Antibody Fv variants against a molybdopterin synthase sulfur carrier subunit

Target, the molybdopterin synthase sulfur carrier subunit from Chloroflexota: MASPSSFNARPPADTLADTLVDITVELFGTARIACDRHDVVLRVPSSSTLAEVTKILSEACPELVGKAIAEDTSGLMKSYTLNLNGTAFVSGLAEQRLELREGDTLLLFSSQAGG

Starting Fv: VH: EVQLVESGGGLVKPGGSLRLSCAASGFTFSDYWMHWVRQTPEKRLEWVATISDDGSEKYFPDSVKGRFTISRDNAKNSLYLQMNSLRAEDTAVYYCARDKFWGTDPGLFVMAVWGQGTTVTVSS VL: DIVMTQTPLSLSVTPGQPASISCKSSQRLNKDKSLTRLNWYLQKPGQSPQLLIYYAFFQASGVPDRFSGSGSGTDFTLKISRVEAEDVGVYYCMQSLDTSLTFGGGTKVEIK

Predicted complex (target, then binder):
């Protein structure tokens, strides 16, 4: 590990190195029906943002655009929720980095709680 | 600072040979796939060779297959391109490039870091 | 080999105006698992190529937000929302679908 001589705060580094990982997006409810699939496997950069993953998903399943995915493909429609591995809601800001690892699961489902 | 520095270019007659080197620094060389790309006098970019991080996989376009070989010495942080049976159309600036992602595979290549280039001129 | 065709061959732009560059491939570049194997490079005068956009729309580190990529299948576009003097150079698309890599012929962008 490099030893920085500065005592200023280091920018957060991606300690997992820049790599590609396979993740599964599990589709529920109207998303599953629209895509006609239970899940979609995506290969993405480990440091992808929500916007980047959502855009990849929209290309794998265009039927989600205007339903679960916003028309500009940069994020989710307000009534949809995305959860990482069943443990963390990640459907917030489009610029939020997901810190993805091989085999991670994103759960996509409609929420009445709304955005 | 991540750096790639090519060397070994020069003037050579058709049918001759030349060995290019690329010195890498500022990153763990053995973790990354490496590429050679050339730029013709007409400014076209042409991929020339790719080598895996451990050197076990090597890929070439048909235009250079059988004439060029690619190798690396991970202990010396060095990448090499051996060019044999050179032709006038091999005249170009030759760049080495590092892939963006460690653990990449064919079909996923992204050439994120480029050297400054070394010029090869094949002329009678 | 997959043929990459760029249009226009050159583009003269007033500073502050948008620019758009087209790249078309002879085969689809989105094959499996979503990633589109299309990258964009800029070569500024006297410099080596630099990565701008990878996998069609991912922005490379340090690249200004005014650069964006779009498209899928065989038709791709690089957009510069407001061209600045430092954006002059030759833009190349590149496909990386399999073990063979090919570049487009380049689009020269100039300031008028």
């Amino acid at each position: 590990m490099a030893s920085p001589s500065s005592f200023n705060a280091r920018p957060p580094a991606d300690t997992l190195a820049d790599t590609l990982v396979d993740i599964t997006v599990e589709l529920f409810g109207t998303a599953r029906i629209a895509c006609d699939r239970h899940d979609v496997v995506l290969r993405v950069p480990s440091s992808s943002t929500l916007a980047e993953v959502t855009k990849i998903l929209s290309e794998a399943c265009p039927e989600l655009v205007g339903k679960a995915i916003a028309e500009d493909t940069s994020g989710l429609m307000k009534s949809y929720t995305l959860n990482l591995n069943g443990t963390a809601f990640v459907s917030g800001l489009a610029e939020q980095r997901l810190e993805l690892r091989e085999g991670d699961t994103l759960l996509l489902f409609s929420s009445q709680a709304g955005g | 600072e991540v750096q790639l520095v090519e060397s070994g270019g020069g003037l050579v007659k058709p049918g001759g040979s030349l060995r290019l080197s690329c010195a890498a620094s500022g990153f763990t060389f053995s973790d990354y796939w490496m590429h050679w790309v050339r730029q013709t006098p007409e400014k076209r970019l042409e991929w020339v060779a790719t080598i895996s991080d451990d050197g076990s996989e090597k890929y070439f376009p048909d235009s250079v297959k059988g004439r060029f070989t690619i190798s690396r010495d991970n202990a010396k942080n060095s990448l090499y391109l051996q060019m044999n049976s050179l032709r006038a159309e091999d005249t170009a600036v030759y760049y080495c490039a590092r892939d963006k992602f460690w653990g990449t595979d064919p079909g996923l290549f992204v050439m994120a870091v480029w050297g400054q280039g070394t010029t090869v001129t094949v002329s009678s | 080999d997959i043929v990459m065709t760029q249009t226009p061959l050159s583009l003269s732009v007033t500073p502050g105006q948008p620019a758009s560059i087209s790249c078309k491939s002879s085969q689809r570049l989105n094959k499996d698992k979503s990633l589109t194997r299309l990258n964009w490079y800029l070569q500024k005068p006297g410099q080596s190529p630099q990565l701008l956009i990878y996998y069609a729309f991912f922005q490379a580190s340090g690249v200004p937000d005014r650069f964006s990529g779009s498209g899928s299948g065989t038709d791709f576009t690089l957009k510069i929302s407001r061209v600045e003097a430092e954006d002059v150079g030759v833009y190349y698309c590149m496909q990386s679908l399999d073990t063979s890599l090919t570049f487009g012929g380049g689009t020269k962008v100039e300031i008028k």

The starting Fv covered a target site made of a loop (Asp18, Thr19), strand residues (Leu20, Arg43, Pro45) and a helix (Glu52, Lys55, Ile56, Glu59), so hydrophobic side chains lay among charged ones. Binder residues are marked HC (heavy chain) or LC (light chain) and numbered sequentially along each chain. Residues without either mark belong to the target.

In CDR-H3, HC Phe101 lay against Asp18, Thr19, Leu20 and Pro45, and HC Trp102 made backbone hydrogen bonds with Asp18 and Thr19. HC Leu108 met Leu20 and Arg43, while salt bridges joined HC Lys100 to Asp18 and HC Asp105 to Arg43. LC Leu35, LC Thr36, LC Phe57 and LC Phe58 faced the helix.

All structures and binding outcomes here were computed predictions, not measurements. Each variant was compared with the template, meaning the best design up to that point.

Variant 1. LC p.Leu35Arg, in CDR-L1, had a strongly negative predicted effect. The leucine had rested against Arg43 and Ile56, whereas the variant could not be placed reliably on the target. Arginine probably suited neither neighbor, bringing a like charge to the first and a polar group to the second.

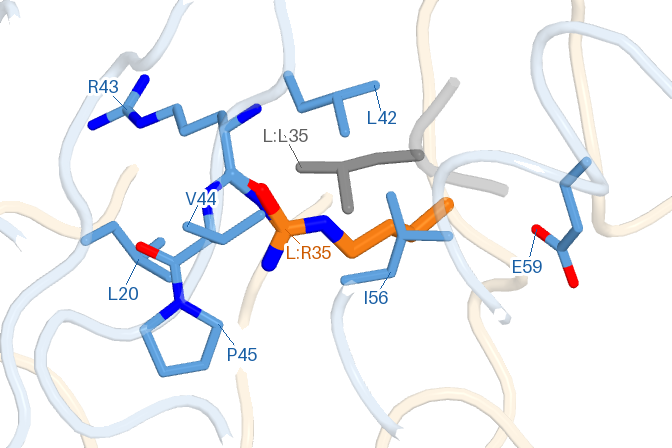
LC p.Leu35Arg near Leu20, Arg43 and Ile56, with the old side chain in gray, the new one in orange and target residues in blue. Only one of the repeated predictions is pictured each time, with dashes for its possible hydrogen bonds; the text follows the consensus of the predictions, so the two can differ.

Variant 2. With LC p.Tyr55Arg, in CDR-L2, the modelled interface deteriorated sharply. The tyrosine had only grazed Leu20, yet its replacement left no dependable binding mode. So small a contact hardly explained the loss, although a charge beside hydrophobic Leu20 may have been costly.

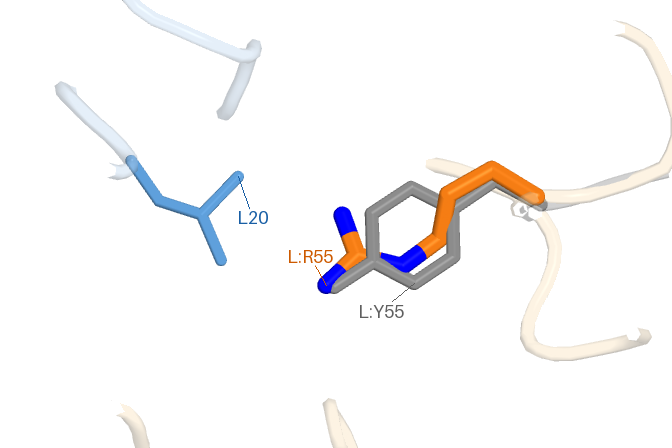
LC p.Tyr55Arg beside Leu20, with the variant superimposed on the template's pose.

Variant 3. The predicted effect of LC p.Leu35Tyr was strongly negative. Leucine's fit against Arg43 and Ile56 gave way to an uncertain placement of the Fv. Since both arginine and tyrosine fared badly, the position seemed to favor a compact, nonpolar side chain.

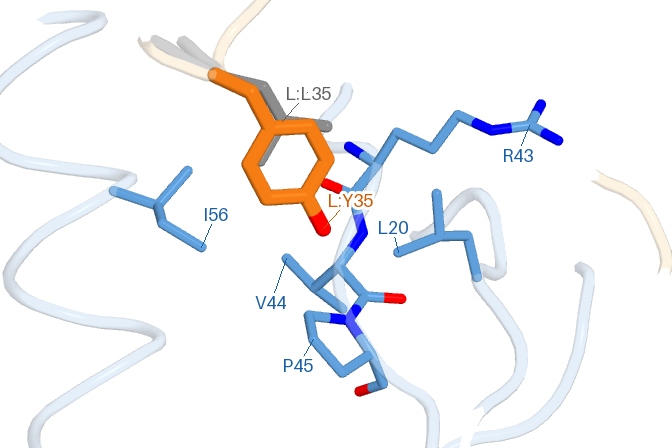
LC p.Leu35Tyr among Leu20, Arg43, Val44, Pro45 and Ile56.

Variant 4. HC p.Phe101Arg, in CDR-H3, made the modelled interface deteriorate. The phenyl ring had spanned the loop at Asp18 and Thr19 and the strand residues Leu20 and Pro45. No trustworthy pose emerged with arginine, suggesting that any attraction to Asp18 could not replace the ring's nonpolar packing.

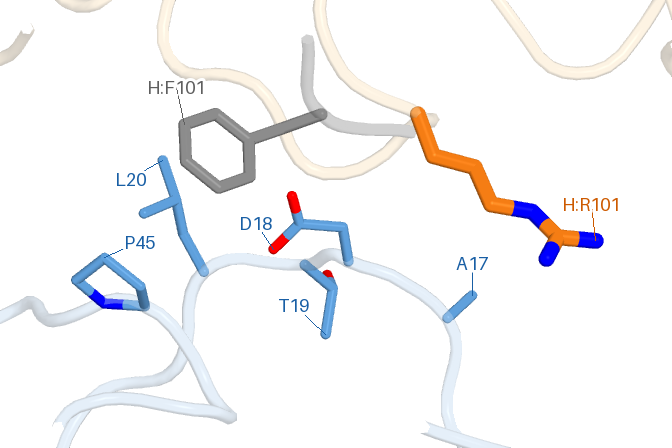
HC p.Phe101Arg with Asp18, Thr19, Leu20 and Pro45, the variant overlaid on the template's pose.

Variant 5. For LC p.Ser34Ile, in CDR-L1, the predicted effect was negative. Serine had sat at the fringe of Leu42, Arg43 and Ile56, and the isoleucine variant had no well-defined position on the target. A bulkier, branched side chain may have crowded this spot or altered the binder's loop.

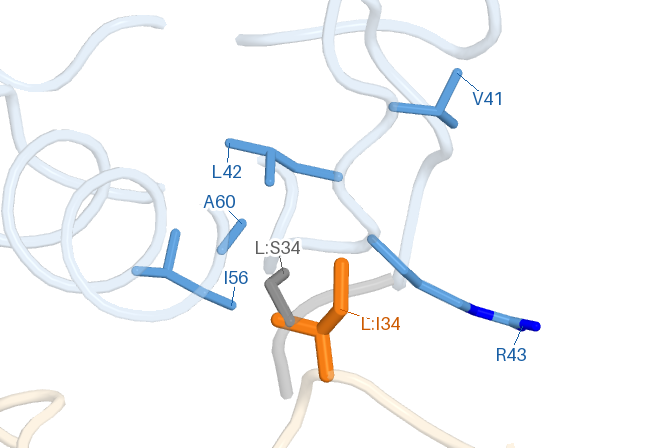
LC p.Ser34Ile near Leu42, Arg43, Ile56 and Ala60.

Variant 6. With LC p.Lys33Tyr, in CDR-L1, the modelled interface improved. Lysine had made no lasting contact with the target, while tyrosine lay against Arg43, and neighboring LC Ser34 gained a contact with Ala60. The benefit may have owed as much to removing a positive charge near Arg43 as to adding a ring. This variant became the template.

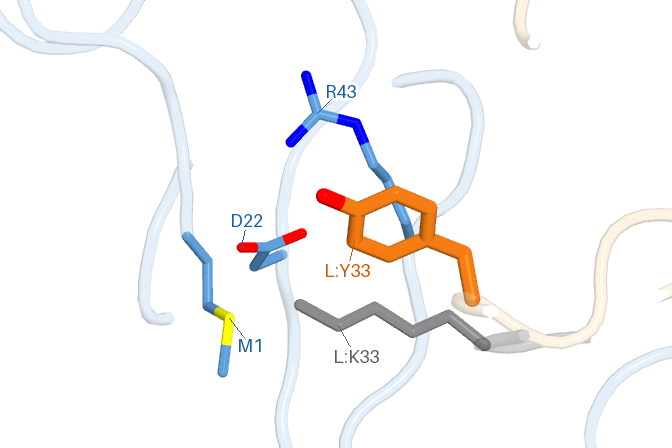
LC p.Lys33Tyr with Met1, Asp22 and Arg43, the earlier binder overlaid on the variant's pose.

Variant 7. LC p.Tyr55Phe was about neutral in its predicted effect. The pose shifted, and phenylalanine settled against Leu20, which tyrosine had only skimmed. Set beside the arginine result, this suggested that the ring mattered more than its hydroxyl. The template kept tyrosine.

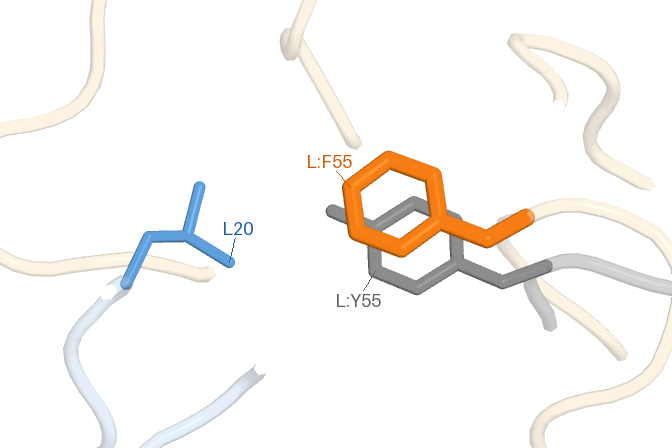
LC p.Tyr55Phe next to Leu20.

Variant 8. After HC p.Phe101Asn, the modelled interface deteriorated severely. Without the ring over Asp18, Thr19, Leu20 and Pro45, the Fv could not be positioned with any certainty. A small polar residue had now fared poorly along with a long charged one, pointing to a need for broad hydrophobic cover.

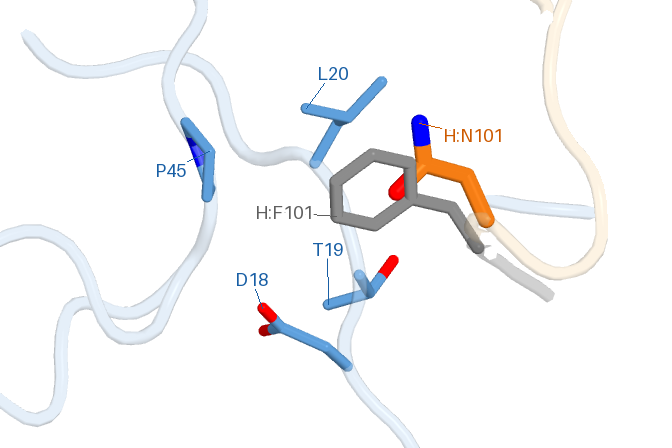
HC p.Phe101Asn with Asp18, Thr19, Leu20 and Pro45, the variant superimposed on the template's pose.

Variant 9. HC p.Leu108Tyr, in CDR-H3, had a positive predicted effect. Tyrosine met the same partners as leucine, Leu20 and Arg43, so the gain presumably lay in the quality of the fit. An aromatic ring can cover a leucine while offering its face to an arginine's guanidinium group. The edit joined LC p.Lys33Tyr in the template.

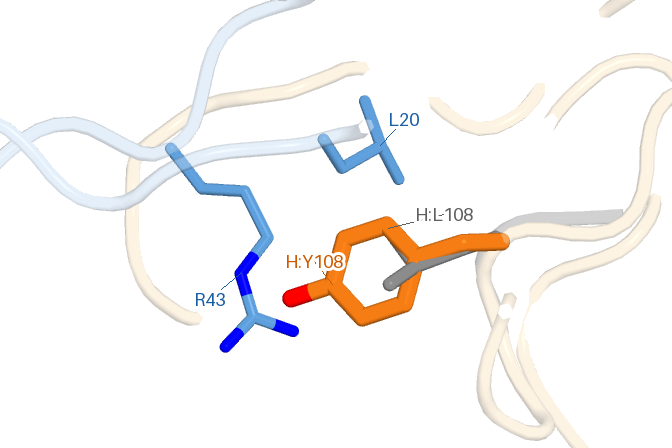
HC p.Leu108Tyr beside Leu20 and Arg43.

Variant 10. With LC p.Phe57Met, in CDR-L2, the modelled interface deteriorated. Phenylalanine had leaned on Glu52 and Lys55 of the helix, whereas methionine met Lys55 and Ile56 in a shifted pose. A flat, rigid ring may have covered the aliphatic stems of the charged helix residues better than a flexible chain did.

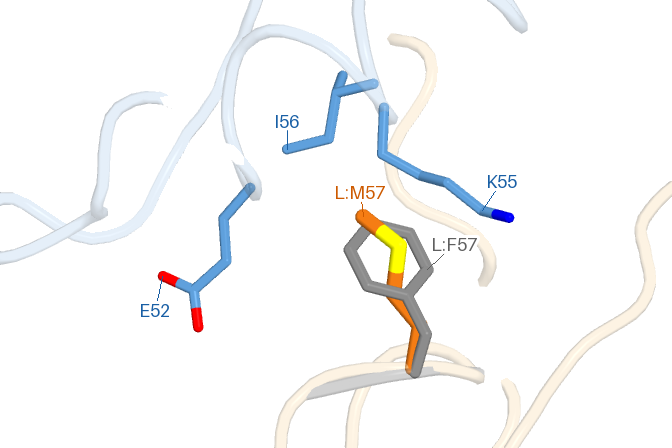
LC p.Phe57Met with Glu52, Lys55 and Ile56, the earlier binder overlaid on the variant's pose.

Variant 11. LC p.Tyr33Asn had an essentially neutral predicted effect. In this template the tyrosine lay along Val41 and Leu42. Asparagine merely brushed Ala60, and HC Trp102 lost its packing against Thr19. That these losses cost so little suggested that the gain in variant 6 came largely from removing lysine. Tyrosine stayed in the template.

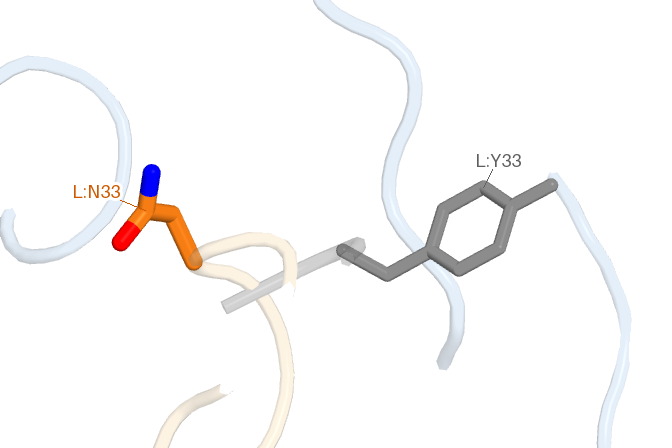
LC p.Tyr33Asn, the earlier binder overlaid on the variant's pose, with no target residue near enough to draw.

Variant 12. After HC p.Asp105Thr, in CDR-H3, the modelled interface improved. The aspartate's initial salt bridge with Arg43 had already faded to a marginal contact in the template, and threonine's contact was just as marginal. The pose shifted, however, bringing HC Trp102 against Asp18, LC Phe57 against Glu59 and LC Phe58 against Lys55, while LC Tyr55 drew away from Leu20 and LC Phe58 from Pro45. The local contact did not explain the gain, which may have come from this resettling. The edit was carried into the template.

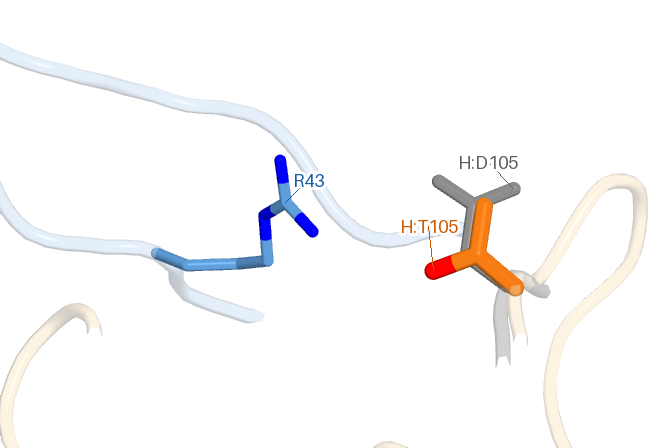
HC p.Asp105Thr near Arg43, the earlier binder superimposed on the variant's pose.

Variant 13. The predicted effect of HC p.Phe101His was strongly negative. Histidine hydrogen-bonded to Asp18 and still met Leu20, but lacked phenylalanine's contacts with Thr19 and Pro45. The pose moved, and HC Trp102 lost touch with Ala17. Apparently even a ring with a new hydrogen bond could not stand in for the larger, nonpolar phenyl group.

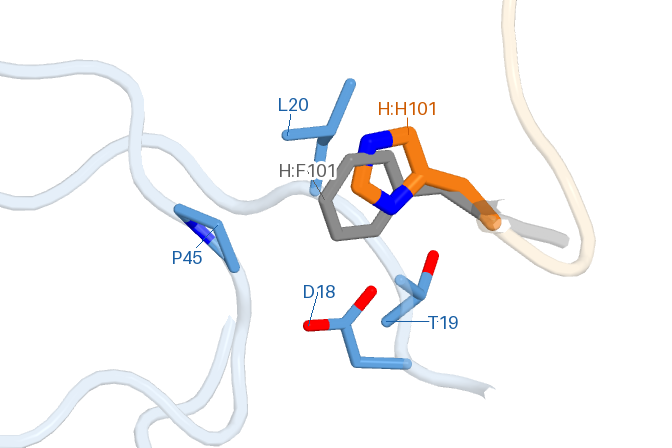
HC p.Phe101His among Asp18, Thr19, Leu20 and Pro45.

Variant 14. HC p.Tyr108Arg caused the modelled interface to deteriorate greatly. Tyrosine had covered Leu20 and Arg43, and with arginine no reliable arrangement of the complex was found. Repulsion from Arg43 and a charge next to Leu20 were plausible causes.

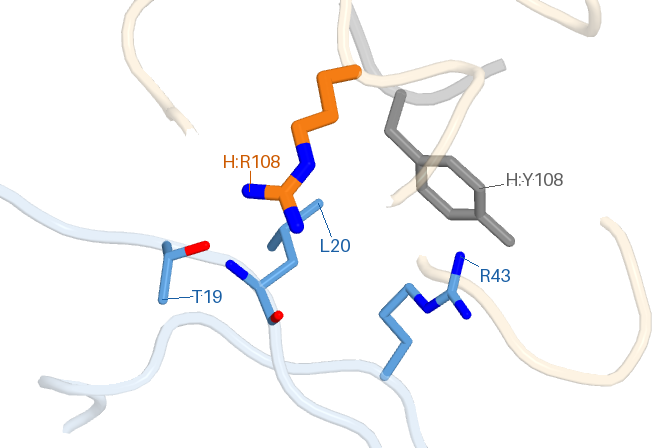
HC p.Tyr108Arg with Thr19, Leu20 and Arg43, the variant overlaid on the template's pose.

Variant 15. HC p.Tyr108Leu, a return to the starting residue, had a large negative predicted effect. In a shifted pose, leucine kept the contact with Leu20 but not with Arg43. HC Trp102 lost its packing against Ala17 and Asp18, as did LC Tyr33 against Asp22. A regained salt bridge from HC Lys100 to Asp18 and contact between LC Phe58 and Pro45 did not compensate. The tyrosine therefore seemed to help seat the wider interface.

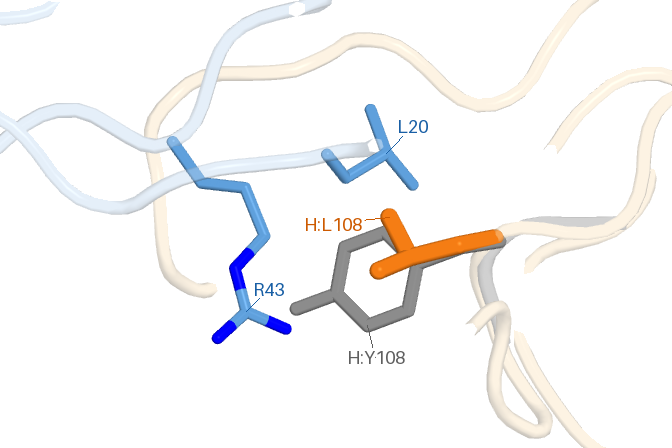
HC p.Tyr108Leu beside Leu20 and Arg43, the earlier binder overlaid on the variant's pose.

The best design was variant 12, which combined LC p.Lys33Tyr, HC p.Leu108Tyr and HC p.Asp105Thr. Its interface was modelled with confidence, and its predicted binding was far better than that of the starting Fv.

Final Fv: VH: EVQLVESGGGLVKPGGSLRLSCAASGFTFSDYWMHWVRQTPEKRLEWVATISDDGSEKYFPDSVKGRFTISRDNAKNSLYLQMNSLRAEDTAVYYCARDKFWGTTPGYFVMAVWGQGTTVTVSS VL: DIVMTQTPLSLSVTPGQPASISCKSSQRLNKDYSLTRLNWYLQKPGQSPQLLIYYAFFQASGVPDRFSGSGSGTDFTLKISRVEAEDVGVYYCMQSLDTSLTFGGGTKVEIK

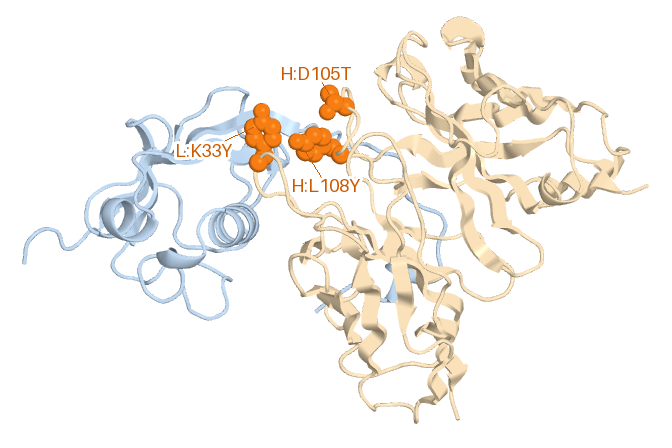
The whole final complex, with the target in pale blue, the binder in pale orange and the side chains that differ from the start as orange spheres.

Overall, the predictions favored aromatic cover of the patch around Leu20. HC 101 needed phenylalanine to span Asp18, Thr19, Leu20 and Pro45, and HC 108 did best with tyrosine across Leu20 and Arg43. In the final model HC Trp102 held the target loop through packing and backbone hydrogen bonds, and HC Arg98 formed a salt bridge with Asp14, though neither was varied.

Along the helix, the predictions favored a compact leucine at LC 35 against Ile56, a small serine at LC 34 by Glu59 and Ala60, and phenylalanine at LC 57, next to the unvaried LC Phe58. Elsewhere, uncharged residues did well: tyrosine or asparagine at LC 33, tyrosine or phenylalanine at LC 55, and threonine at HC 105. The predictions weighed against positive charge near Leu20 and Arg43, extra bulk at LC 34 and LC 35, and polar replacements for HC Phe101.